The target is a DUF6878 domain-containing protein.

Target sequence: MTNPQIDYAAMAAQWRAERETTLKATRTELLAQLRALGINEVTAEYEGYGDSGNVEDVTVQPAEVKLSEALATEVGDFAWSLAYHHHPGFENNEGGYGTMTWDIAADSITLDHADRYVECSHSYDEGL

Starting nanobody, numbered sequentially along the chain: EVQLLESGGGLVQPGGSLRLSCAASGFRLRKSPMSWVRQAPGKGPEWVSGIDINGGNTYYADSVKGRFTISRDNSKNTLYLQMNSLRAEDTAVYYCAKHMDDVFGVEGVSYRGQGTLVTVSS

Here is the predicted structure of the unmutated complex.
Amino acid sequence: MTNPQIDYAAMAAQWRAERETTLKATRTELLAQLRALGINEVTAEYEGYGDSGNVEDVTVQPAEVKLSEALATEVGDFAWSLAYHHHPGFENNEGGYGTMTWDIAADSITLDHADRYVECSHSYDEGL
Amino acid sequence: EVQLLESGGGLVQPGGSLRLSCAASGFRLRKSPMSWVRQAPGKGPEWVSGIDINGGNTYYADSVKGRFTISRDNSKNTLYLQMNSLRAEDTAVYYCAKHMDDVFGVEGVSYRGQGTLVTVSS
């Protein structure tokens, strides 16, 4: 029996709202840093499977610009959090994957996400 | 495979403090919402505290607010629960828990460890 004094739906809504606020603040902070470096585009690739996952790759345009290890980590964490916000739990079971593409000049983000699923192919055999 | 191992429980007097630890393997703690859940003898499970992946925002049941602090150390892949001003009512087996998604409470839990016993008694 759940505790009737706890409104878990209200807490989940608050949880999501606070995550969104943090994402917006992080986006603003990262955008300023990326623009200061002359970066025009950021691409982050992520994958989840078997109840685990990570951002596998963060790349930028122009390719000559090197992100510090710290900034690359922050961008990757942002991409993961954004993917999770849109697709909570996507890393579980068969998982999912995707790409965040961030046009830094326009401050426009797209998230191209795919969830995996299993299909069964059935057959029946006799006569061995 | 996801594994969670709780430790740090024991016998403590009312008003005392304990710190619980949860060592995680098979996933990165900072990438999943995590919770502490407790179960007192003869009672159902009770959600205690949670920590989100995004910015590490934290949440507490009213019964523990101001006394308990959830935290994590990403370098050790370990979740903590600092418990201060302990009361007899806090006596329970404490479990750390990985969530399936944004579902709160005990129903949102997809994995938990074997638990660690906290006994608060004079």

All structures and binding effects described here are computed, and none is measured.

What happens when the starting nanobody, the first reference, receives D52G, F104Y and Y111F together? Its D52 in CDR2 lies against target W15 and forms a salt bridge with target R19. In CDR3, F104 also touches W15, and Y111 hydrogen-bonds to target D51.

The modelled interaction gets weaker. The pose shifts: G52 only grazes the target, Y104 lies against target Y8 and A9, and F111 has no steady partner. Losing the aspartate's charge and the hydroxyl at 111 may both matter, but their effects cannot be separated.

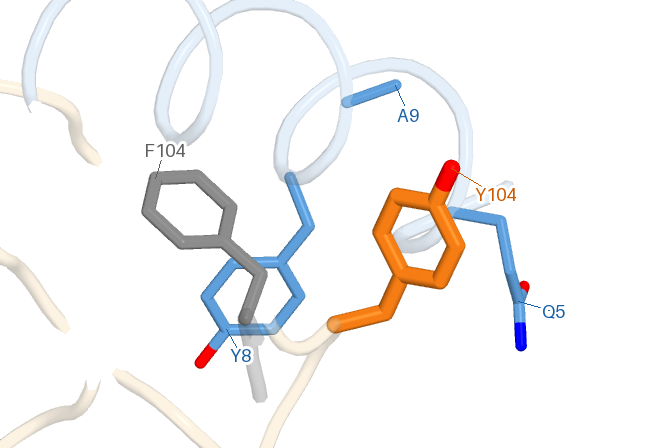
F104Y is shown near target Q5, Y8 and A9, with the old binder laid onto the new pose, the old side chain gray, the new one orange and target residues blue. In every panel, a dashed line is a polar contact in that particular model; only those that persist from model to model count as bonds in the text.

How does K98N fare? Binder K98, in CDR3, makes a salt bridge with target E91 and a hydrogen bond to target N92.

Predicted affinity is far lower. No reliable pose emerges, so new contacts cannot be described. Asparagine is shorter than lysine and uncharged, which suggests that this design relies on lysine's reach or charge at that target loop.

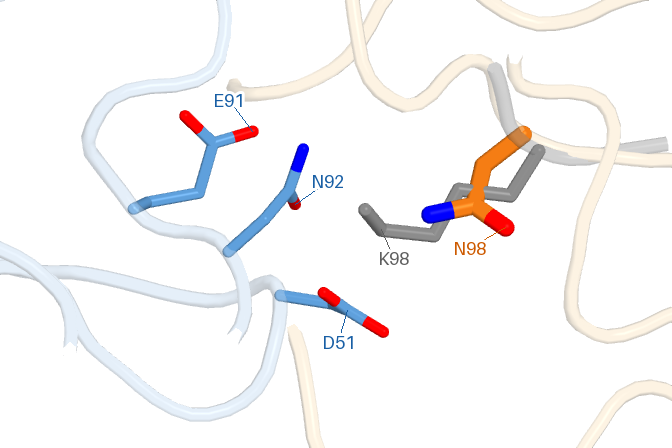
K98N is shown with target D51, E91 and N92.

What does D52M do on its own, putting methionine where the binder's aspartate meets target W15 and R19?

This candidate underperforms in silico. M52 only brushes R19, while binder K98 trades its hydrogen bond to target N92 for one to the backbone of target D51. The likely cost is the salt bridge, since a neutral side chain cannot balance arginine's charge.

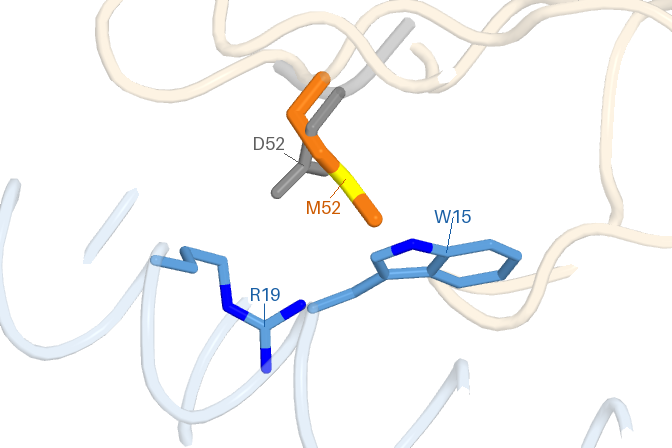
D52M is shown with target W15 and R19.

What follows from S32I in CDR1, where the binder's serine makes only glancing contact with target E91?

Predicted affinity is about the same, and the replacement is not kept. I32 rests against E91, while binder M100 stops packing against target N92. A nonpolar side chain probably gains little from lying beside a charged glutamate.

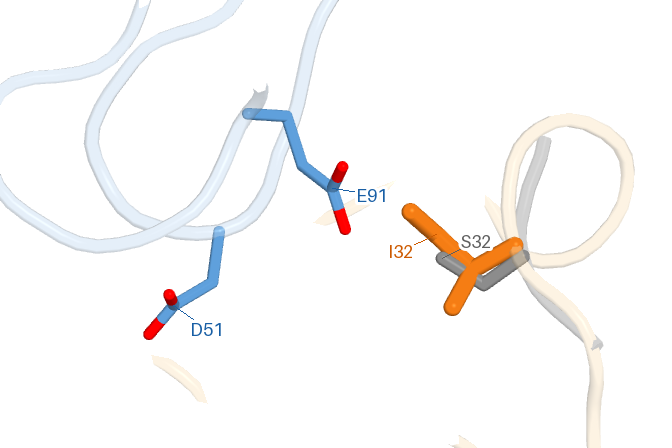
S32I is shown with target D51 and E91.

How does D52L compare with the reference, whose aspartate touches target W15 and pairs with target R19?

It is far inferior by the score, and the binder cannot be placed with confidence. Leucine, like glycine and methionine, offers R19 no negative charge. Its branched shape may also fit less easily than flexible methionine, although there is no dependable structure to check.

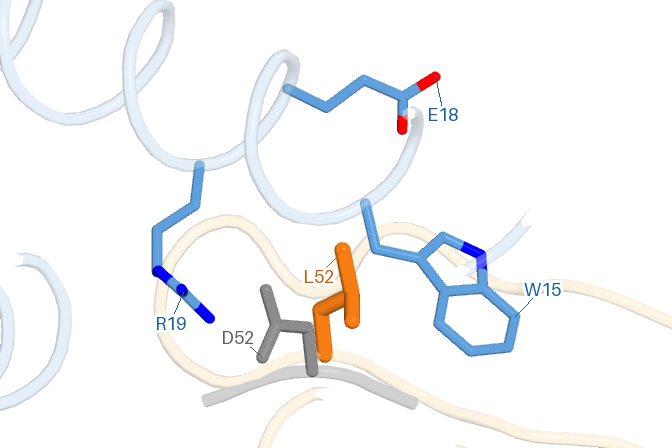
D52L is shown with target W15, E18 and R19.

What is the effect of G105L, which adds a side chain to a CDR3 glycine that only grazes target Y8?

The predicted effect is positive, and this candidate becomes the reference. L105 has no steady target contact in this model, but binder H99 now packs against target W15. The benefit may be indirect, with leucine restricting the shapes that the loop can adopt.

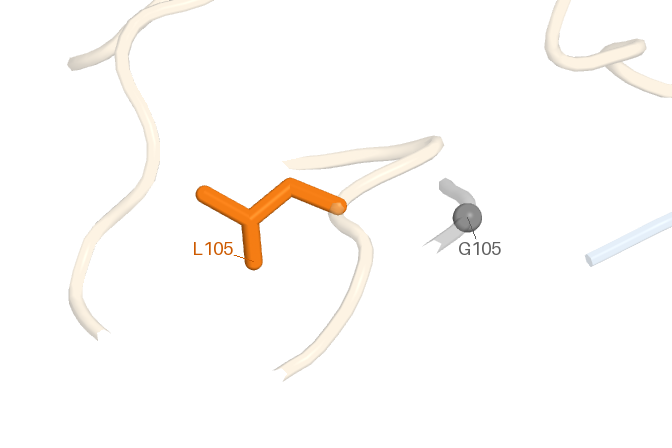
G105L is shown with the old binder laid onto the new pose and no target residue near enough to draw.

With L105 carried forward, what does M34Y do? The binder's methionine, in CDR1, is in marginal contact with target W15.

The modelled interaction weakens. Y34 finds no steady partner on the target. Binder W47 moves from target M11 to W15, binder D52 loses its packing on W15, and binder S32 gains a hydrogen bond to target E91. The bulky ring plausibly displaces neighbours that do the binding.

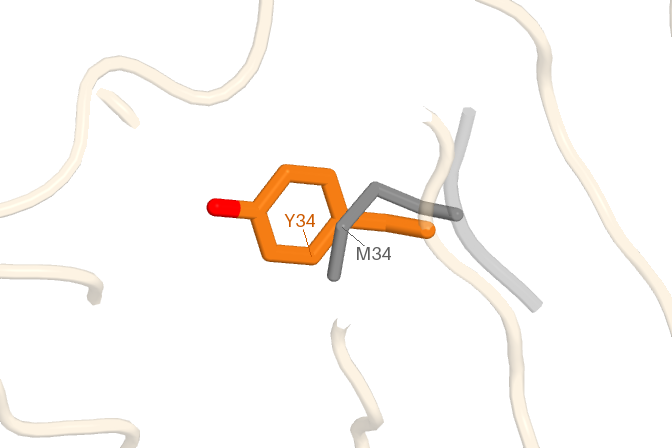
M34Y is shown with no target residue near enough to draw.

How does the combination I51F, F104Y and V106I perform? In the reference, I51 in CDR2 brushes target W15, F104 lies against target Y8, M11 and W15, and V106 in CDR3 has no stable contact.

It underperforms the reference in silico. F51 still only brushes W15, Y104 merely grazes target A12, and I106 reaches Y8. Binder N54 also leaves target D77 for R19 and T22. Losing phenylalanine's fit against the hydrophobic helix face may contribute, but no replacement is isolated here.

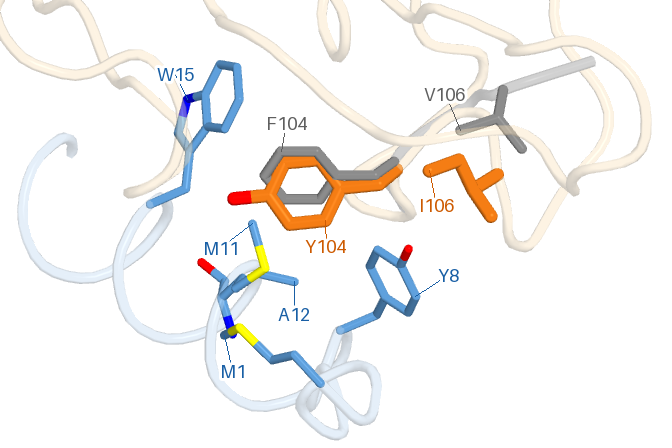
F104Y and V106I are shown with target M1, Y8, M11, A12 and W15.

What happens with H99L, at the CDR3 histidine that rests against target W15?

Predicted affinity is lower. L99 still packs against W15, so the contacts do not explain the difference. One possibility is that a flat, polar ring suits the tryptophan better than a branched aliphatic group does.

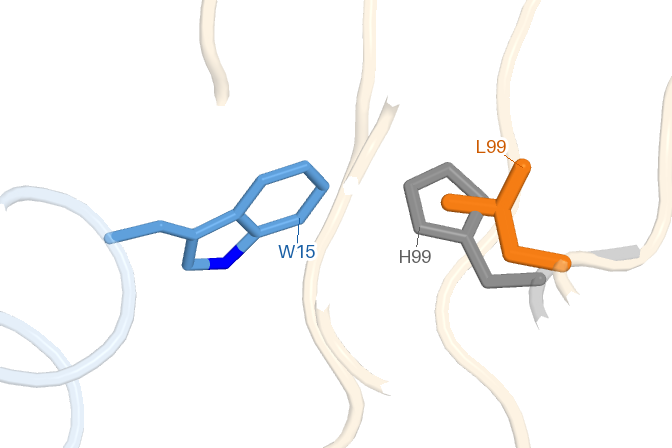
H99L is shown with target W15.

What results from making N54S, M100K and F104P at once? Binder N54, in CDR2, hydrogen-bonds to target S81 and the backbone of target D77. Binder M100 packs against target N92 and bonds to it through its own backbone, while F104 touches target Y8, M11 and W15.

The predicted effect is roughly neutral, and the reference stays. S54 keeps the bond to S81, K100 keeps the backbone bond to N92, and P104 touches M11. Gains elsewhere, including a backbone hydrogen bond from binder D101 to target Y84, may offset the lost contacts.

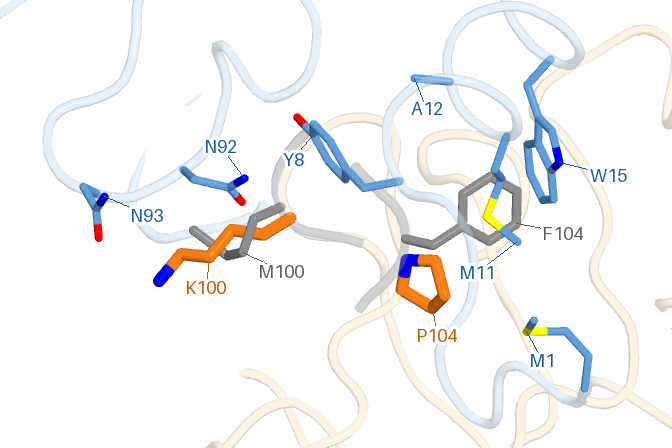
F104P and M100K are shown with target M1, Y8, M11, A12, W15, N92 and N93.

How does K31R fare? This CDR1 lysine forms a salt bridge with target D77 and meets target W80 through packing and a backbone hydrogen bond.

The modelled interaction gets stronger, and R31 joins L105 in the reference. Arginine keeps those contacts and adds a hydrogen bond to target N54. Its broad guanidinium group probably lets it serve the aspartate and the asparagine together.

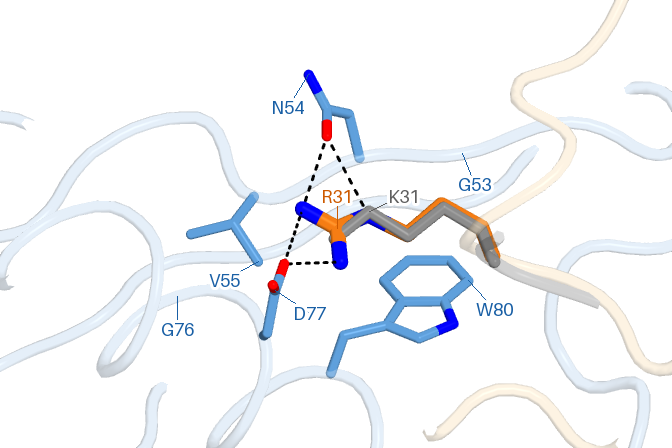
K31R is shown with target G53, N54, V55, G76, D77 and W80.

What does D101Y do to this reference, in which the CDR3 aspartate lies against target P88?

The predicted effect is strongly negative. Y101 still touches P88, and the backbone of binder M100 gains a hydrogen bond to target Y84. However, binder K98 loses its bond to target N92, H99 leaves target W15, and D102 leaves P88. In this sequence context, the loop seems to accommodate the larger ring at its neighbours' expense.

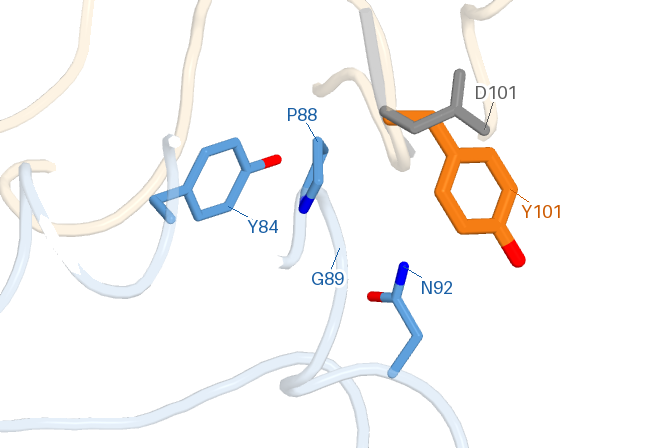
D101Y is shown with target Y84, P88, G89 and N92.

What is the effect of L105G, a return to glycine? In the current reference, the binder's leucine packs against target Y8.

Predicted affinity is much lower. G105 has no steady contact, and losses spread to other loops: binder R28 and R31 let go of target N54, and binder Y59 loses its hydrogen bond to target E18. Leucine may help seat this version of CDR3, and with it the whole binder.

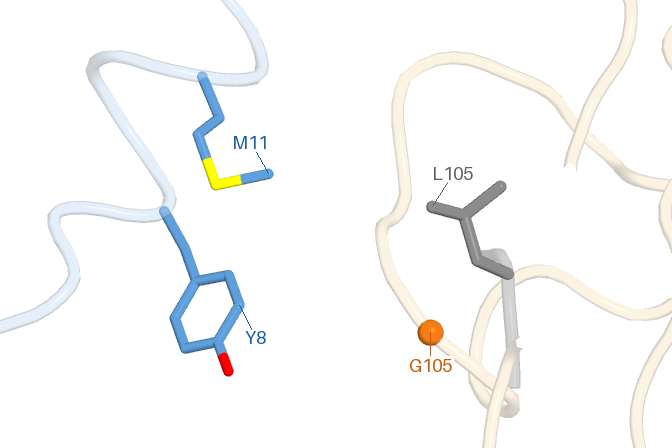
L105G is shown with target Y8 and M11.

How does M100G compare? The binder's methionine lies against target N92, and its backbone hydrogen-bonds to the same residue.

This candidate is inferior by the score. The backbone bond survives, but the packing goes, as do binder K98's bond to N92, H99's contact with target W15 and W47's with target I6. Since lysine at 100 is tolerated in combination without that packing, glycine's flexibility is a likelier cause than the missing contact alone.

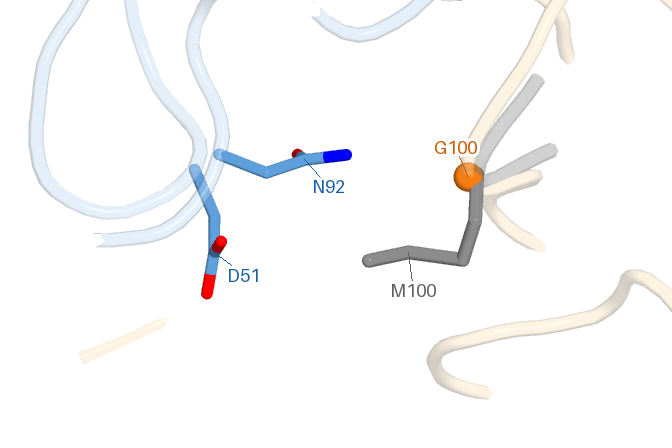
M100G is shown with target D51 and N92.

What happens when I51N, D101Y and L105G are combined? In the reference, I51 grazes target W15, D101 touches target P88, and L105 touches target Y8.

The candidate outperforms the reference in silico and takes its place. N51 still only grazes W15 and G105 has no steady partner, but Y101 now nestles among target A12, Y84, P88 and G89, with its backbone hydrogen-bonded to target N92. Binder I53 gains target W80 and H99 gains Y8, while K98 and M100 give up their hydrogen bonds to N92 and K98 loses its salt bridge with target E91.

D101Y and L105G each lower predicted affinity sharply alone, so the replacements appear to depend on one another. Glycine may free the loop to seat the tyrosine, or N51 may adjust the surrounding structure, but no candidate separates these possibilities.

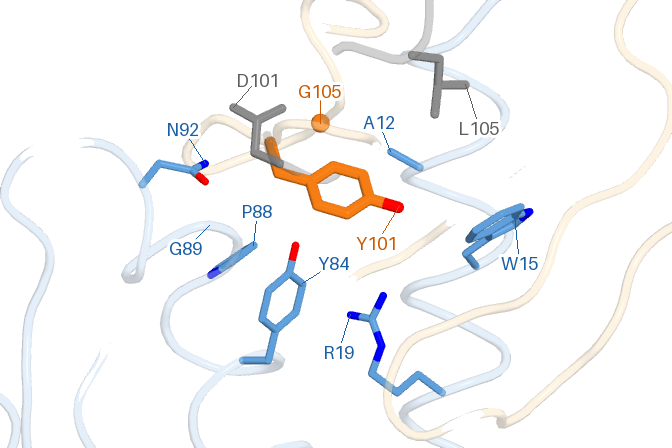
D101Y and L105G are shown with target A12, W15, R19, Y84, P88, G89 and N92.

What do P33V, V103T and V109I do to the new reference? Binder P33, in CDR1, sits against target W15 and Y84, while neither CDR3 valine has a stable target contact.

The modelled interaction gets weaker, so none is kept. V33 retains W15 but loses Y84, T103 stays out of steady contact, and I109 reaches target Y8. Binder F27, D52 and K98 lose their packing on target S52, W15 and D51, respectively. Proline's rigid ring may help position CDR1, although the other replacements could share responsibility.

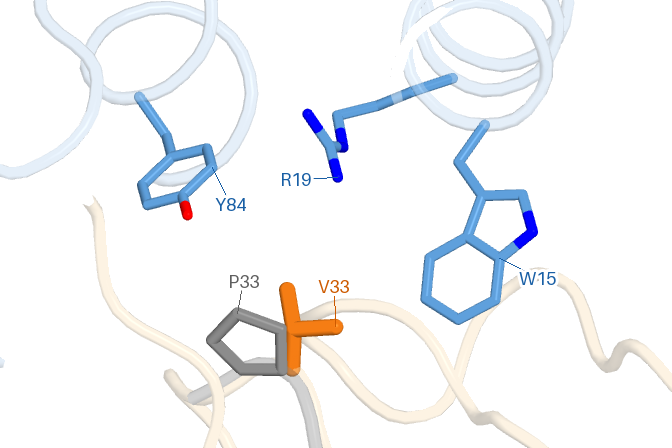
P33V is shown with target W15, R19 and Y84.

The best design overall carries K31R, I51N and D101Y, with position 105 back at glycine, and its predicted affinity is far higher than that of the start.

Its sequence is: EVQLLESGGGLVQPGGSLRLSCAASGFRLRRSPMSWVRQAPGKGPEWVSGNDINGGNTYYADSVKGRFTISRDNSKNTLYLQMNSLRAEDTAVYYCAKHMYDVFGVEGVSYRGQGTLVTVSS

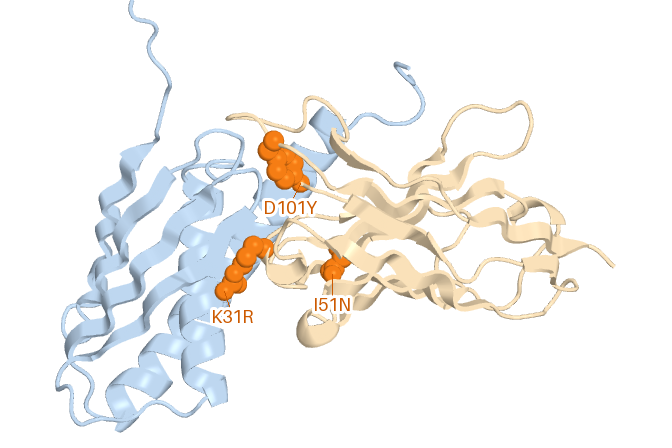
The whole final complex is shown with the target pale blue, the binder pale orange and the side chains that differ from the start as orange spheres.

The predictions favor a binder that pairs with the charges on this target's helices and covers the aromatic residues beside them. In CDR1, that means arginine at 31, reaching target D77, N54 and W80, with R30 also paired to D77 and a compact proline at 33 against target W15 and Y84. In CDR2, it means aspartate at 52 for target R19, hydrophobic I53 against target W80 and Y84, and Y59 lying on W15 and hydrogen-bonding to target E18. The binder's framework residues V37, P45 and W47 add nonpolar cover for target I6.

In CDR3, the predictions favor lysine at 98, histidine at 99 against target Y8, M11 and W15, and a residue larger than glycine at 100. Tyrosine at 101 fills the site by target Y84 and P88, but is favored only alongside N51 and G105; with aspartate at 101, leucine is preferred at 105. The predictions disfavor nonpolar residues at binder position 52, asparagine at 98, leucine at 99 and tyrosine at 34, and they suggest judging CDR3 replacements in combination as well as singly.